Engineer: The target is a stress-response A/B barrel domain-containing protein from Dothideomycetes: MPKIVRLTFFKIGDKDTIQEVIGLYSTLAQDATKDGKQYIQLSQASAPYEDHRNQGYNLMARCVFDSLTDMEYFDQADEVHAGIKKQLMPKFEARPLIIYSDMQ

The starting nanobody, numbered sequentially along its chain, is: EVQLVESGGGVVQPGGSLRLSCAASGFTLDDYFTYWYRQAAGIERELIASIPGKSHKEYVDSVKGRFTISRDNSENTMYLQMNSLRAEDTGLYYCAATNDWTLFYDDPRYIDYWGQGTLVTVSS

This is the structural model for those sequences.
Amino acid sequence: MPKIVRLTFFKIGDKDTIQEVIGLYSTLAQDATKDGKQYIQLSQASAPYEDHRNQGYNLMARCVFDSLTDMEYFDQADEVHAGIKKQLMPKFEARPLIIYSDMQ
Amino acid sequence: EVQLVESGGGVVQPGGSLRLSCAASGFTLDDYFTYWYRQAAGIERELIASIPGKSHKEYVDSVKGRFTISRDNSENTMYLQMNSLRAEDTGLYYCAATNDWTLFYDDPRYIDYWGQGTLVTVSS
């Protein structure tokens, strides 16, 4: 079955928050579990090069899951991700953009 | 205790204006994505305007140019300025908030907090 690749693009004005988010995503695949097992296949974030075509997005995250069900667990139930959400929610200039598809 | 309380509804003639307020207590509105919904009789609630973050504002086509959403963080209050009101704007107006960017925020099932609603009637 194809894995799911998920891209999240953020608009964050505070540069210290950008570095903080990069750190949070770098350990996420190790720390997050489902039924006691790691389930996130890849988690990373980075700041893109400055470019007007970025449309104001200045941070991007990439996560890979084995299934849509694992991605739904990540959004709805994962406590590590819930902690990240609570920390970042007040920092956004606009809502993040989330795009996901089958990874070929 | 977390509460959202709407006010400012009333009866107005077509072409008139109203300003709705949504006062929050028990949490800071600026930390949340915030919304106005409306519900006409016999219809499900529909999203009409939102502030998904600190600065970005979104509107549905039927209210663009007539309605303005805003937030005053010092008063922990959100507003909806409604101009050029039409009969089809009649309904119950609800403010709403969510603290989760990953759930479908335009789906009423995923809204964390709702106000009680304030009635707007546009009639001659």
């Amino acid at each position: 079955m194809p894995k799911i690749v998920r891209l999240t693009f953020f608009k964050i004005g505070d540069k210290d928050t950008i570095q903080e988010v990069i750190g949070l995503y770098s350990t996420l695949a190790q720390d997050a579990t489902k039924d006691g097992k790691q389930y996130i296949q890849l988690s990373q974030a980075s700041a893109p090069y400055e470019d007007h075509r970025n449309q104001g997005y200045n941070l991007m995250a990439r996560c890979v899951f084995d299934s849509l069900t694992d991605m739904e667990y990540f959004d709805q139930a994962d406590e590590v991700h819930a902690g990240i959400k609570k920390q970042l929610m007040p920092k956004f200039e606009a809502r993040p953009l989330i795009i996901y598809s089958d990874m070929q | 205790e977390v509460q959202l309380v709407e006010s400012g509804g009333g009866v107005v003639q077509p072409g008139g204006s109203l300003r709705l307020s949504c006062a929050a207590s028990g949490f800071t509105l600026d930390d949340y994505f915030t919304y106005w919904y409306r519900q006409a009789a016999g219809i499900e609630r529909e999203l009409i305007a939102s502030i998904p973050g600190k600065s970005h504002k979104e509107y549905v086509d039927s209210v663009k140019g007539r309605f303005t959403i805003s937030r005053d963080n010092s008063e922990n209050t959100m507003y909806l300025q409604m101009n050029s009101l039409r009969a089809e704007d009649t309904g119950l107006y609800y403010c709403a908030a969510t603290n989760d960017w990953t759930l479908f925020y335009d789906d009423p099932r995923y809204i964390d907090y709702w106000g009680q609603g304030t009635l707007v009637t546009v009639s001659s």

Analyst: All structures and outcomes here are computed predictions about the interface, with nothing measured.

Engineer: What does D31M+K54W do to the binder?

Analyst: Predicted binding is greatly reduced. In the parent sequence, Asp31 rests against target Pro90, while Lys54 hydrogen-bonds to the target backbone at Pro90, Phe92 and Glu93. The mutant cannot be placed reliably, and neither mutation can be blamed alone.

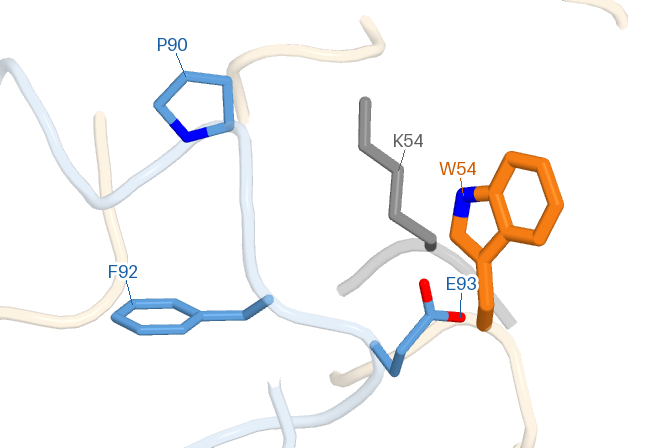
K54W is overlaid on the parent pose near target Pro90, Phe92 and Glu93, with the old side chain gray, the new one orange and target residues blue. Only one of the repeated predictions is pictured each time, with dashes for its possible hydrogen bonds; the text goes by what most predictions agree on, which may be fewer bonds.

Engineer: And D100W, in CDR3?

Analyst: It brings a large predicted loss. Binder Asp100 forms a salt bridge with target Lys85. Tryptophan removes the charge and adds bulk, either of which could matter, though its own position is uncertain.

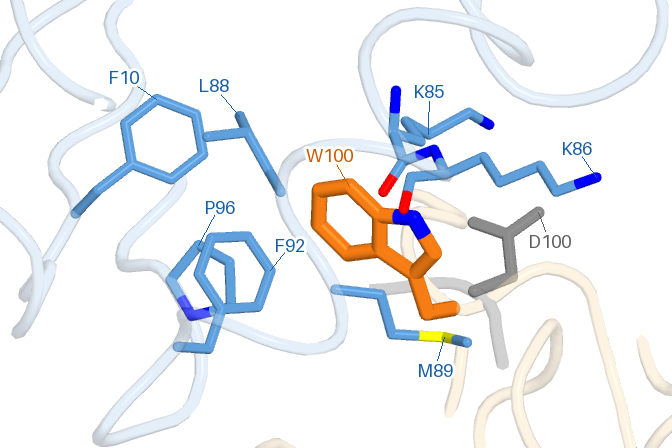
D100W is shown with target Lys85, Leu88, Met89 and Phe92.

Engineer: What about W101Y next door?

Analyst: Predicted binding is improved, and this becomes the parent sequence. Binder Trp101 sits against target Phe10, Lys85, Leu88, Met89, Phe92 and Pro96. Tyrosine keeps those contacts and adds target Ile98, so the smaller ring may fit this mostly hydrophobic patch better. The gain comes even though binder Lys54 and Ser55 lose hydrogen bonds to target Glu93.

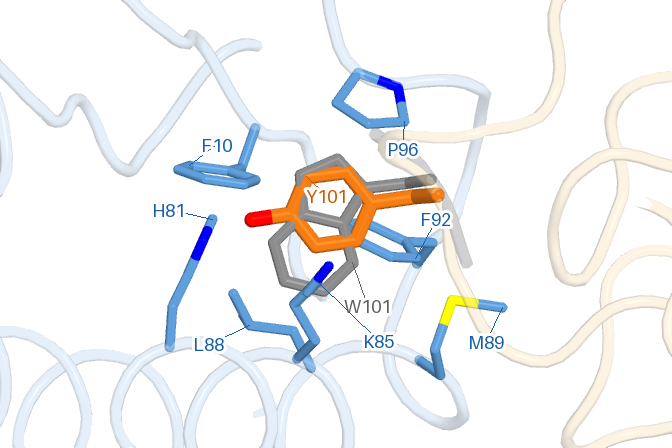
W101Y is shown among target Phe10, Leu88, Met89, Phe92 and Pro96.

Engineer: How does G53F, in CDR2, fare?

Analyst: Predicted affinity falls sharply. Binder Gly53 only grazes target Phe92, Glu93 and Ala94. No dependable pose emerges with phenylalanine; there may be too little room for a ring, or the loop may need glycine's flexibility.

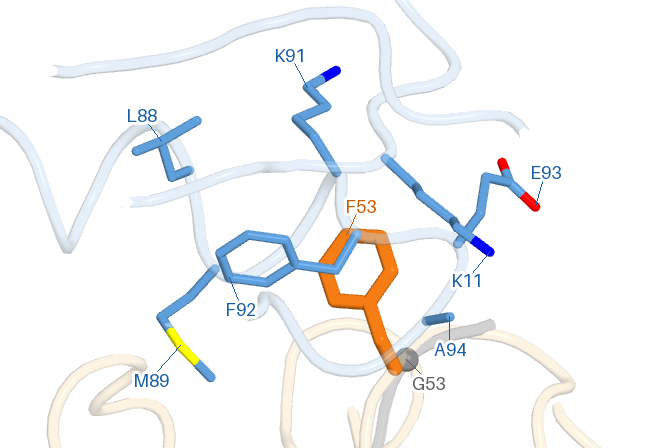
G53F is overlaid on the parent pose near target Phe92, Glu93 and Ala94.

Engineer: What happens with K54T?

Analyst: It is expected to be a weaker binder. Threonine keeps the backbone pairing of binder Lys54 with target Phe92 and adds a hydrogen bond to that residue's backbone, so the contacts do not explain the loss.

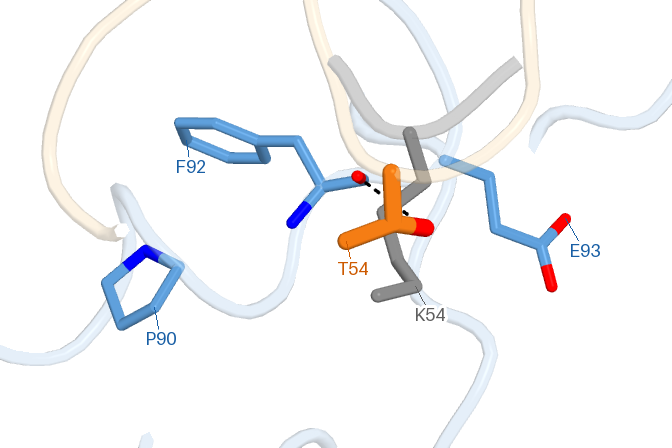
K54T is shown beside target Pro90, Phe92 and Glu93.

Engineer: And D31G+F33V+Y101V?

Analyst: The predicted loss is large. In the parent sequence, Asp31 touches target Pro90, Phe33 lies against target Met89, Phe92 and Pro96, and Tyr101 covers the hydrophobic patch. Shrinking them together probably removes too much packing, although the mutant has no trustworthy placement to confirm that.

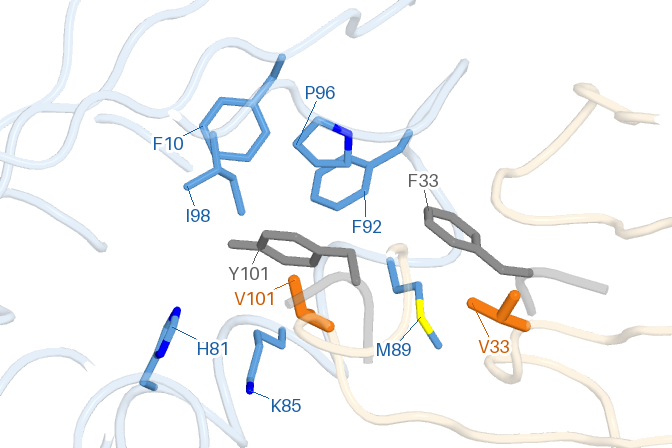
Y101V and F33V are shown with target Phe10, Met89, Phe92 and Pro96.

Engineer: What does Y105H do?

Analyst: Predicted binding is essentially unchanged, so the parent sequence stays. Binder Tyr105 has no consistent target contact, and histidine merely brushes target Arg95, so little seems to be lost or gained.

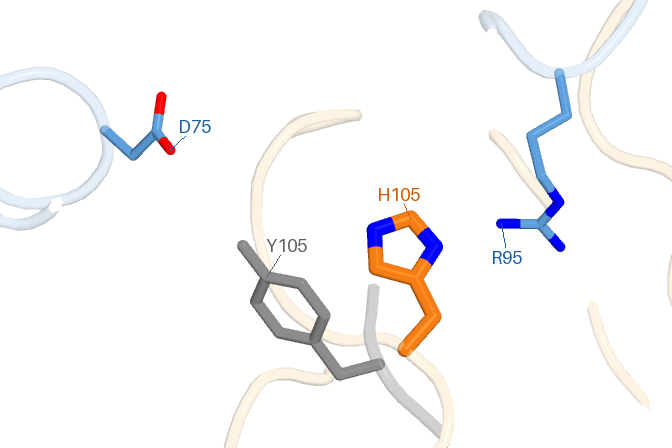
Y105H is shown near target Asp75 and Arg95.

Engineer: How about K54H+E58W+T102Q?

Analyst: Predicted affinity falls steeply. In the parent sequence, Lys54 pairs with the backbone of target Phe92, Glu58 forms a salt bridge with target Arg95, and Thr102 sits against target Asp75 and Lys85, hydrogen-bonding to the latter. Tryptophan cannot keep the salt bridge, but the mutant's pose is too uncertain to say what else changes.

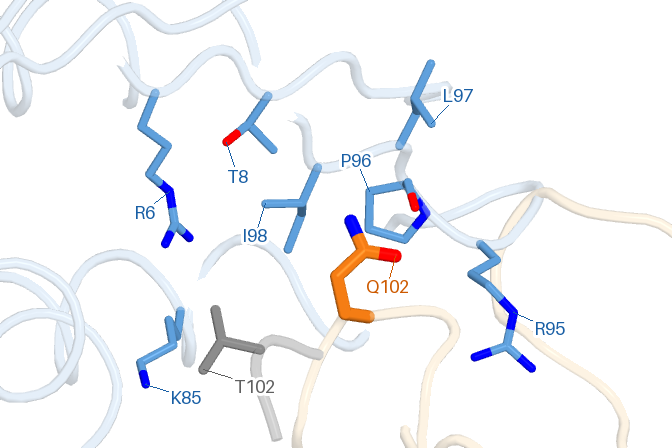
T102Q is overlaid on the parent pose near target Arg6, Lys85 and Ile98.

Engineer: What comes of F33M+S50T+Y101W?

Analyst: A much weaker binder is expected. At binder position 33, methionine keeps target Met89 and reaches Arg95 but gives up Phe92 and Pro96. Binder Thr50 loses serine's faint touch on target Arg95, and Trp101 trades target Ile98 for a hydrogen bond to the Lys85 backbone. Other CDR1 and CDR2 contacts shift too. Poorer hydrophobic packing is a plausible cause.

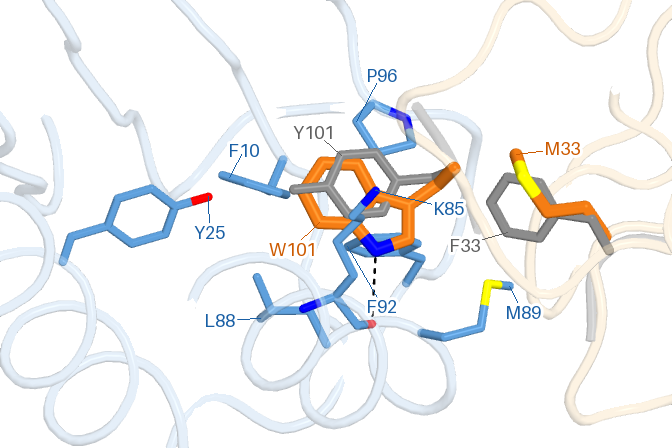
Y101W and F33M are shown with target Lys85, Met89, Phe92 and Pro96.

Engineer: And Y32V+G53R+Y101W?

Analyst: Predicted binding is severely reduced. Binder Tyr32 only skims target Met89, Gly53 lies beside the target's Phe92 to Ala94 loop, and Tyr101 occupies the hydrophobic patch. Arginine may crowd that loop, but the combined mutations and an unresolved pose leave the cause open.

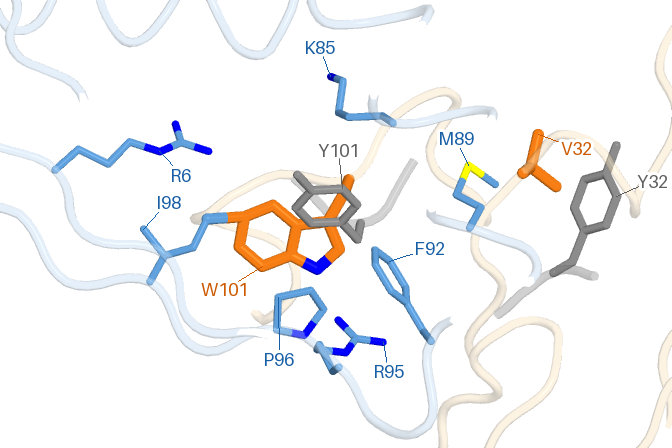
Y101W and Y32V are shown with target Met89, Phe92 and Pro96.

Engineer: What about L103V+Y105E?

Analyst: Predicted affinity rises, and both mutations join the parent sequence. Binder Val103 loses leucine's marginal contact with target Asp75 and Gln76, while Glu105 forms a salt bridge with target Arg95 where tyrosine had no lasting partner. Charge pairing is the likely reason, consistent with histidine making no difference there, though valine's share is not isolated.

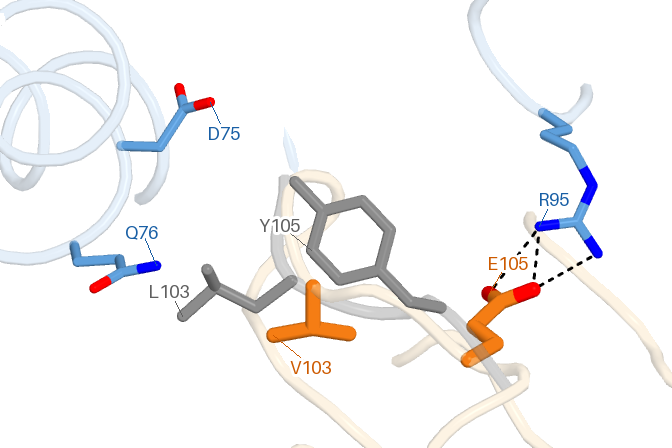
Y105E and L103V are shown with target Asp75, Gln76 and Arg95.

Engineer: How does G53T+E58R fare?

Analyst: It gives a large predicted loss. Binder Arg58 loses glutamate's salt bridge with target Arg95, and Thr53, like glycine, makes only glancing contact. Binder Asp31, Phe33 and Pro52 also lose interactions, despite new ones from Phe33 and Val103 to target Arg95. Both the charge reversal and a disturbed CDR2 loop could contribute.

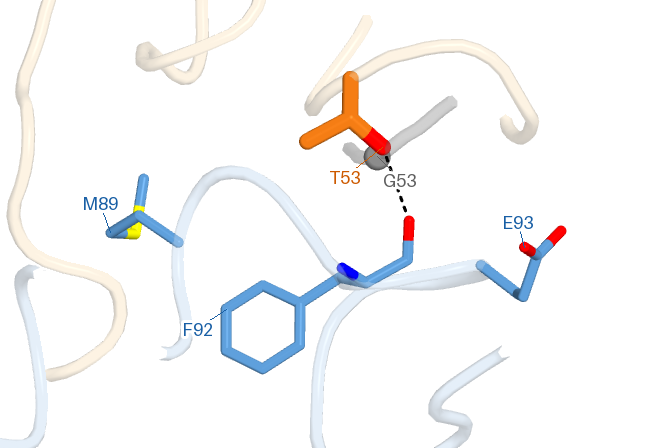
G53T is shown beside target Met89, Phe92 and Glu93.

Engineer: And P52A+Y101R+E105Q?

Analyst: This design is expected to be a far weaker binder. In the parent sequence, Pro52 packs and pairs its backbone with target Arg95, and Glu105 complements that arginine's charge. Glutamine is neutral, and replacing binder Tyr101 with arginine offers a charge to a hydrophobic patch. Both look unfavorable, but no credible complex is available to check.

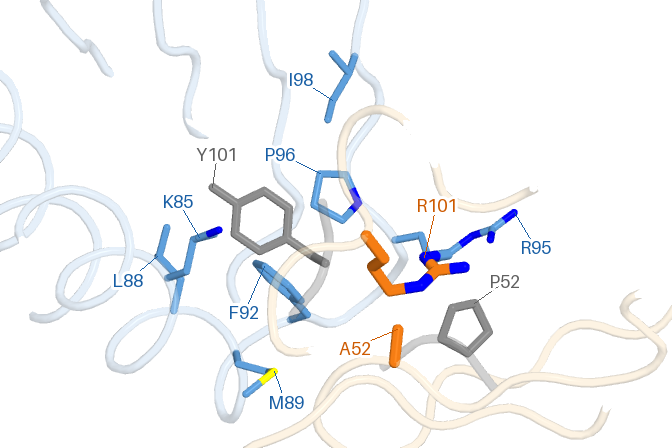
Y101R and P52A are shown with target Met89, Phe92, Arg95 and Pro96.

Engineer: What does P52L+H56G+K57R do?

Analyst: It yields a predicted gain and becomes the parent sequence. Binder Leu52 still leans on target Arg95, without proline's backbone hydrogen bond, and position 57 stays clear of the target. Binder Gly56 exchanges histidine's contact with target Ala94 for backbone pairing with Glu93, whose backbone also gains bonds from binder Lys54 and Ser55. Together, the mutations may align CDR2 better with the target loop.

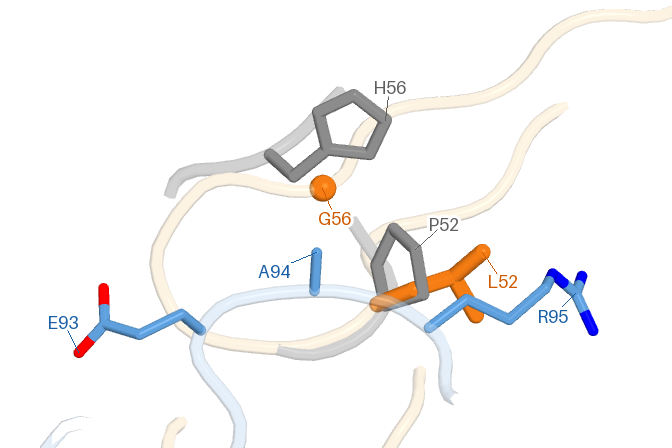
P52L and H56G are shown along target Glu93, Ala94 and Arg95.

Engineer: What about Y110P, in CDR3?

Analyst: Predicted binding is reduced. Binder Tyr110 lightly touches target Gln76, and proline does not. Elsewhere, hydrogen bonds appear, but binder Glu58 and Tyr101 lose packing against target Arg95 and Leu88, respectively. Proline may act indirectly by reshaping the loop.

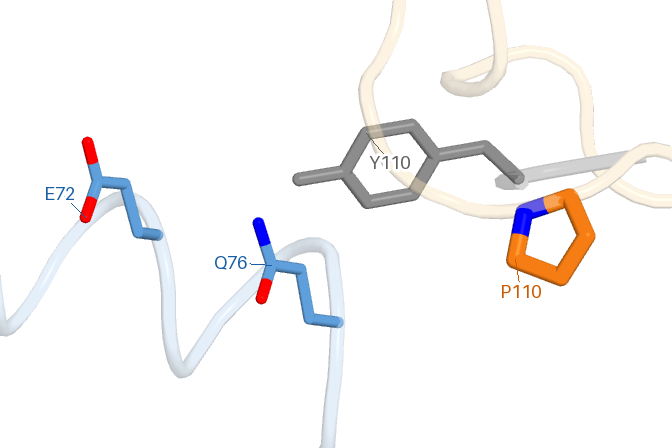
Y110P is shown near target Glu72 and Gln76.

Engineer: And L52S+K54L?

Analyst: Predicted affinity falls. Binder Ser52 still touches target Arg95, and Leu54 retains the backbone pairing with target Phe92 and Glu93. However, lysine's hydrogen bond to the backbone of target Pro90 disappears, as does binder Glu58's packing against target Arg95. Either might contribute.

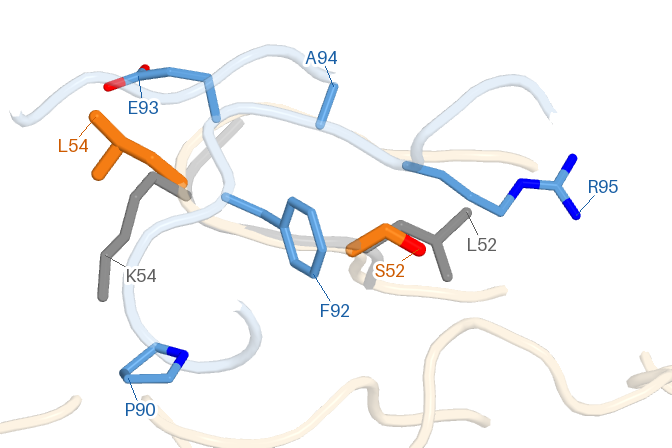
K54L and L52S are shown with target Pro90, Glu93 and Arg95.

Engineer: How about L52W+K54F at the same positions?

Analyst: The predicted loss is large. Binder Trp52 extends beyond target Arg95 to Phe92 and Ala94, but binder Phe54 loses all of lysine's hydrogen bonds, and Ser55 loses its backbone pairing with target Glu93. Some CDR1 packing goes too. The bulky rings may push CDR2 out of alignment.

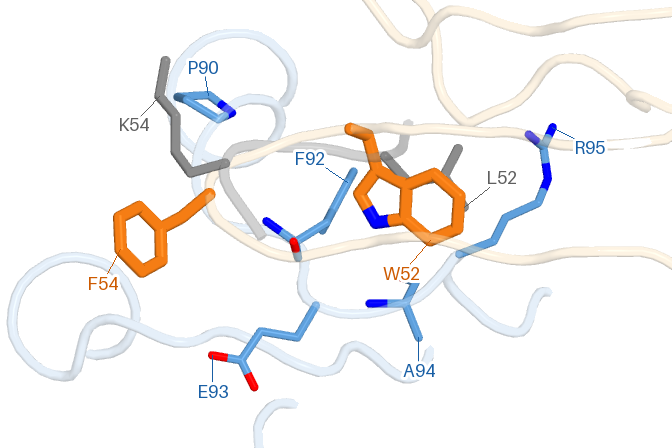
L52W and K54F are shown along target Pro90 and Phe92 to Arg95, with the parent binder overlaid on the new pose.

Engineer: What happens with G56H+Y101W?

Analyst: Predicted binding is greatly reduced. Binder His56 trades backbone pairing with target Glu93 for contact with Ala94 and a hydrogen bond to the Arg95 backbone. Binder Trp101 reaches target Ile84 but loses Ile98, and binder Lys54 releases target Pro90. Restoring these starting residues seems to worsen the fit, though their effects cannot be separated here.

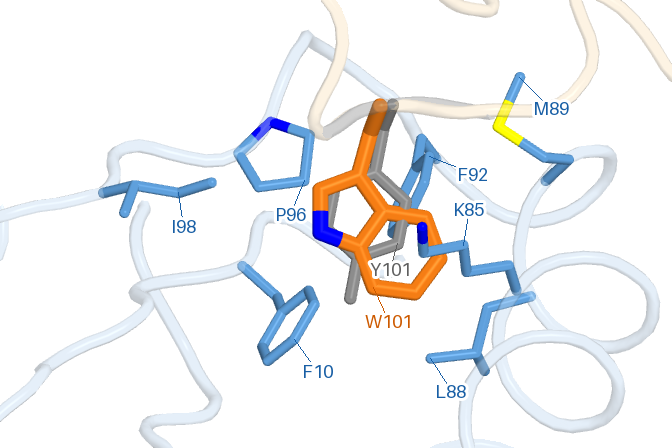
Y101W is shown among target Phe10, Met89, Phe92 and Ile98.

Engineer: And K54R+S55D+G56R?

Analyst: Predicted affinity falls sharply. Binder Arg54 gains a salt bridge with target Glu93 but loses hydrogen bonds to the backbone of that residue and Pro90. Binder Arg56 leaves target Glu93 for Ala94, while binder Asp55 puts a negative charge near the glutamate. Repulsion and lost backbone pairing probably outweigh the new bridge.

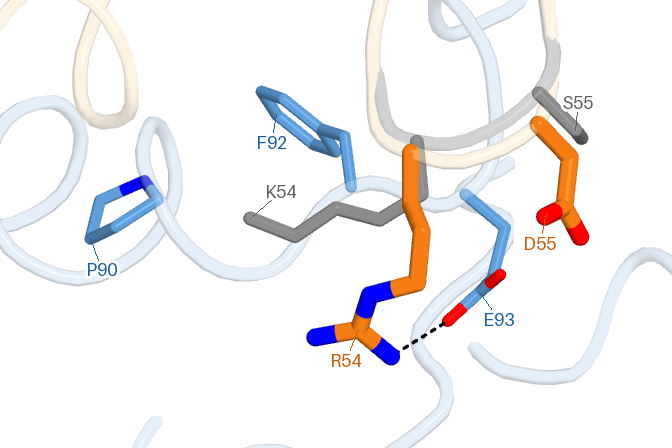
K54R and S55D are shown beside target Pro90, Phe92 and Glu93.

Engineer: Which design is best overall?

Analyst: The one carrying P52L+H56G+K57R+W101Y+L103V+Y105E has a confidently modelled interface and is expected to be a much stronger binder than the start: EVQLVESGGGVVQPGGSLRLSCAASGFTLDDYFTYWYRQAAGIERELIASILGKSGREYVDSVKGRFTISRDNSENTMYLQMNSLRAEDTGLYYCAATNDYTVFEDDPRYIDYWGQGTLVTVSS

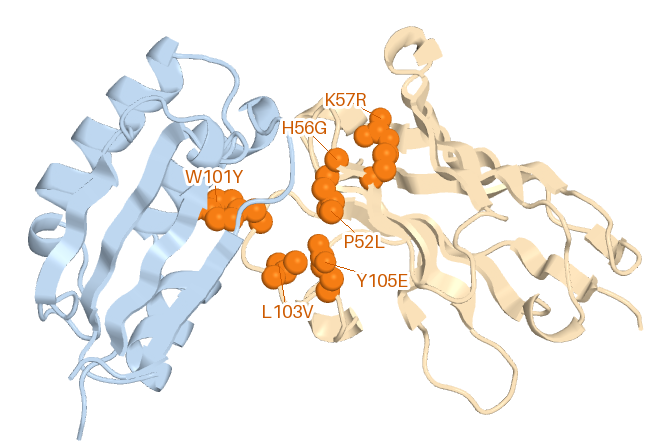
The whole complex shows the target in pale blue and the binder in pale orange, with side chains that differ from the start as orange spheres.

Engineer: What does this target want from a binder?

Analyst: The predictions favor aromatic packing on the hydrophobic patch around target Met89, Phe92 and Pro96, supplied by binder Phe33 and Tyr101, with Asp31 against target Pro90 nearby. Tyrosine in place of tryptophan at 101 is the only gain tied to a single mutation.

Around that patch, they favor acidic side chains facing the target's positive charges: binder Asp100 for target Lys85, and binder Glu58 and Glu105 for target Arg95. The binder's small, polar Thr102 adds hydrogen bonds to target Asp75 and Lys85.

In CDR2, they favor a backbone that pairs with target Phe92 and Glu93, achieved best with binder Leu52, Gly53, Lys54, Ser55 and Gly56. They disfavor replacing Gly53 or Lys54, removing the salt-bridging acids, giving up the rings at 33 and 101, an acid at 55, and proline at 110, although several of these lessons rest on combined mutations.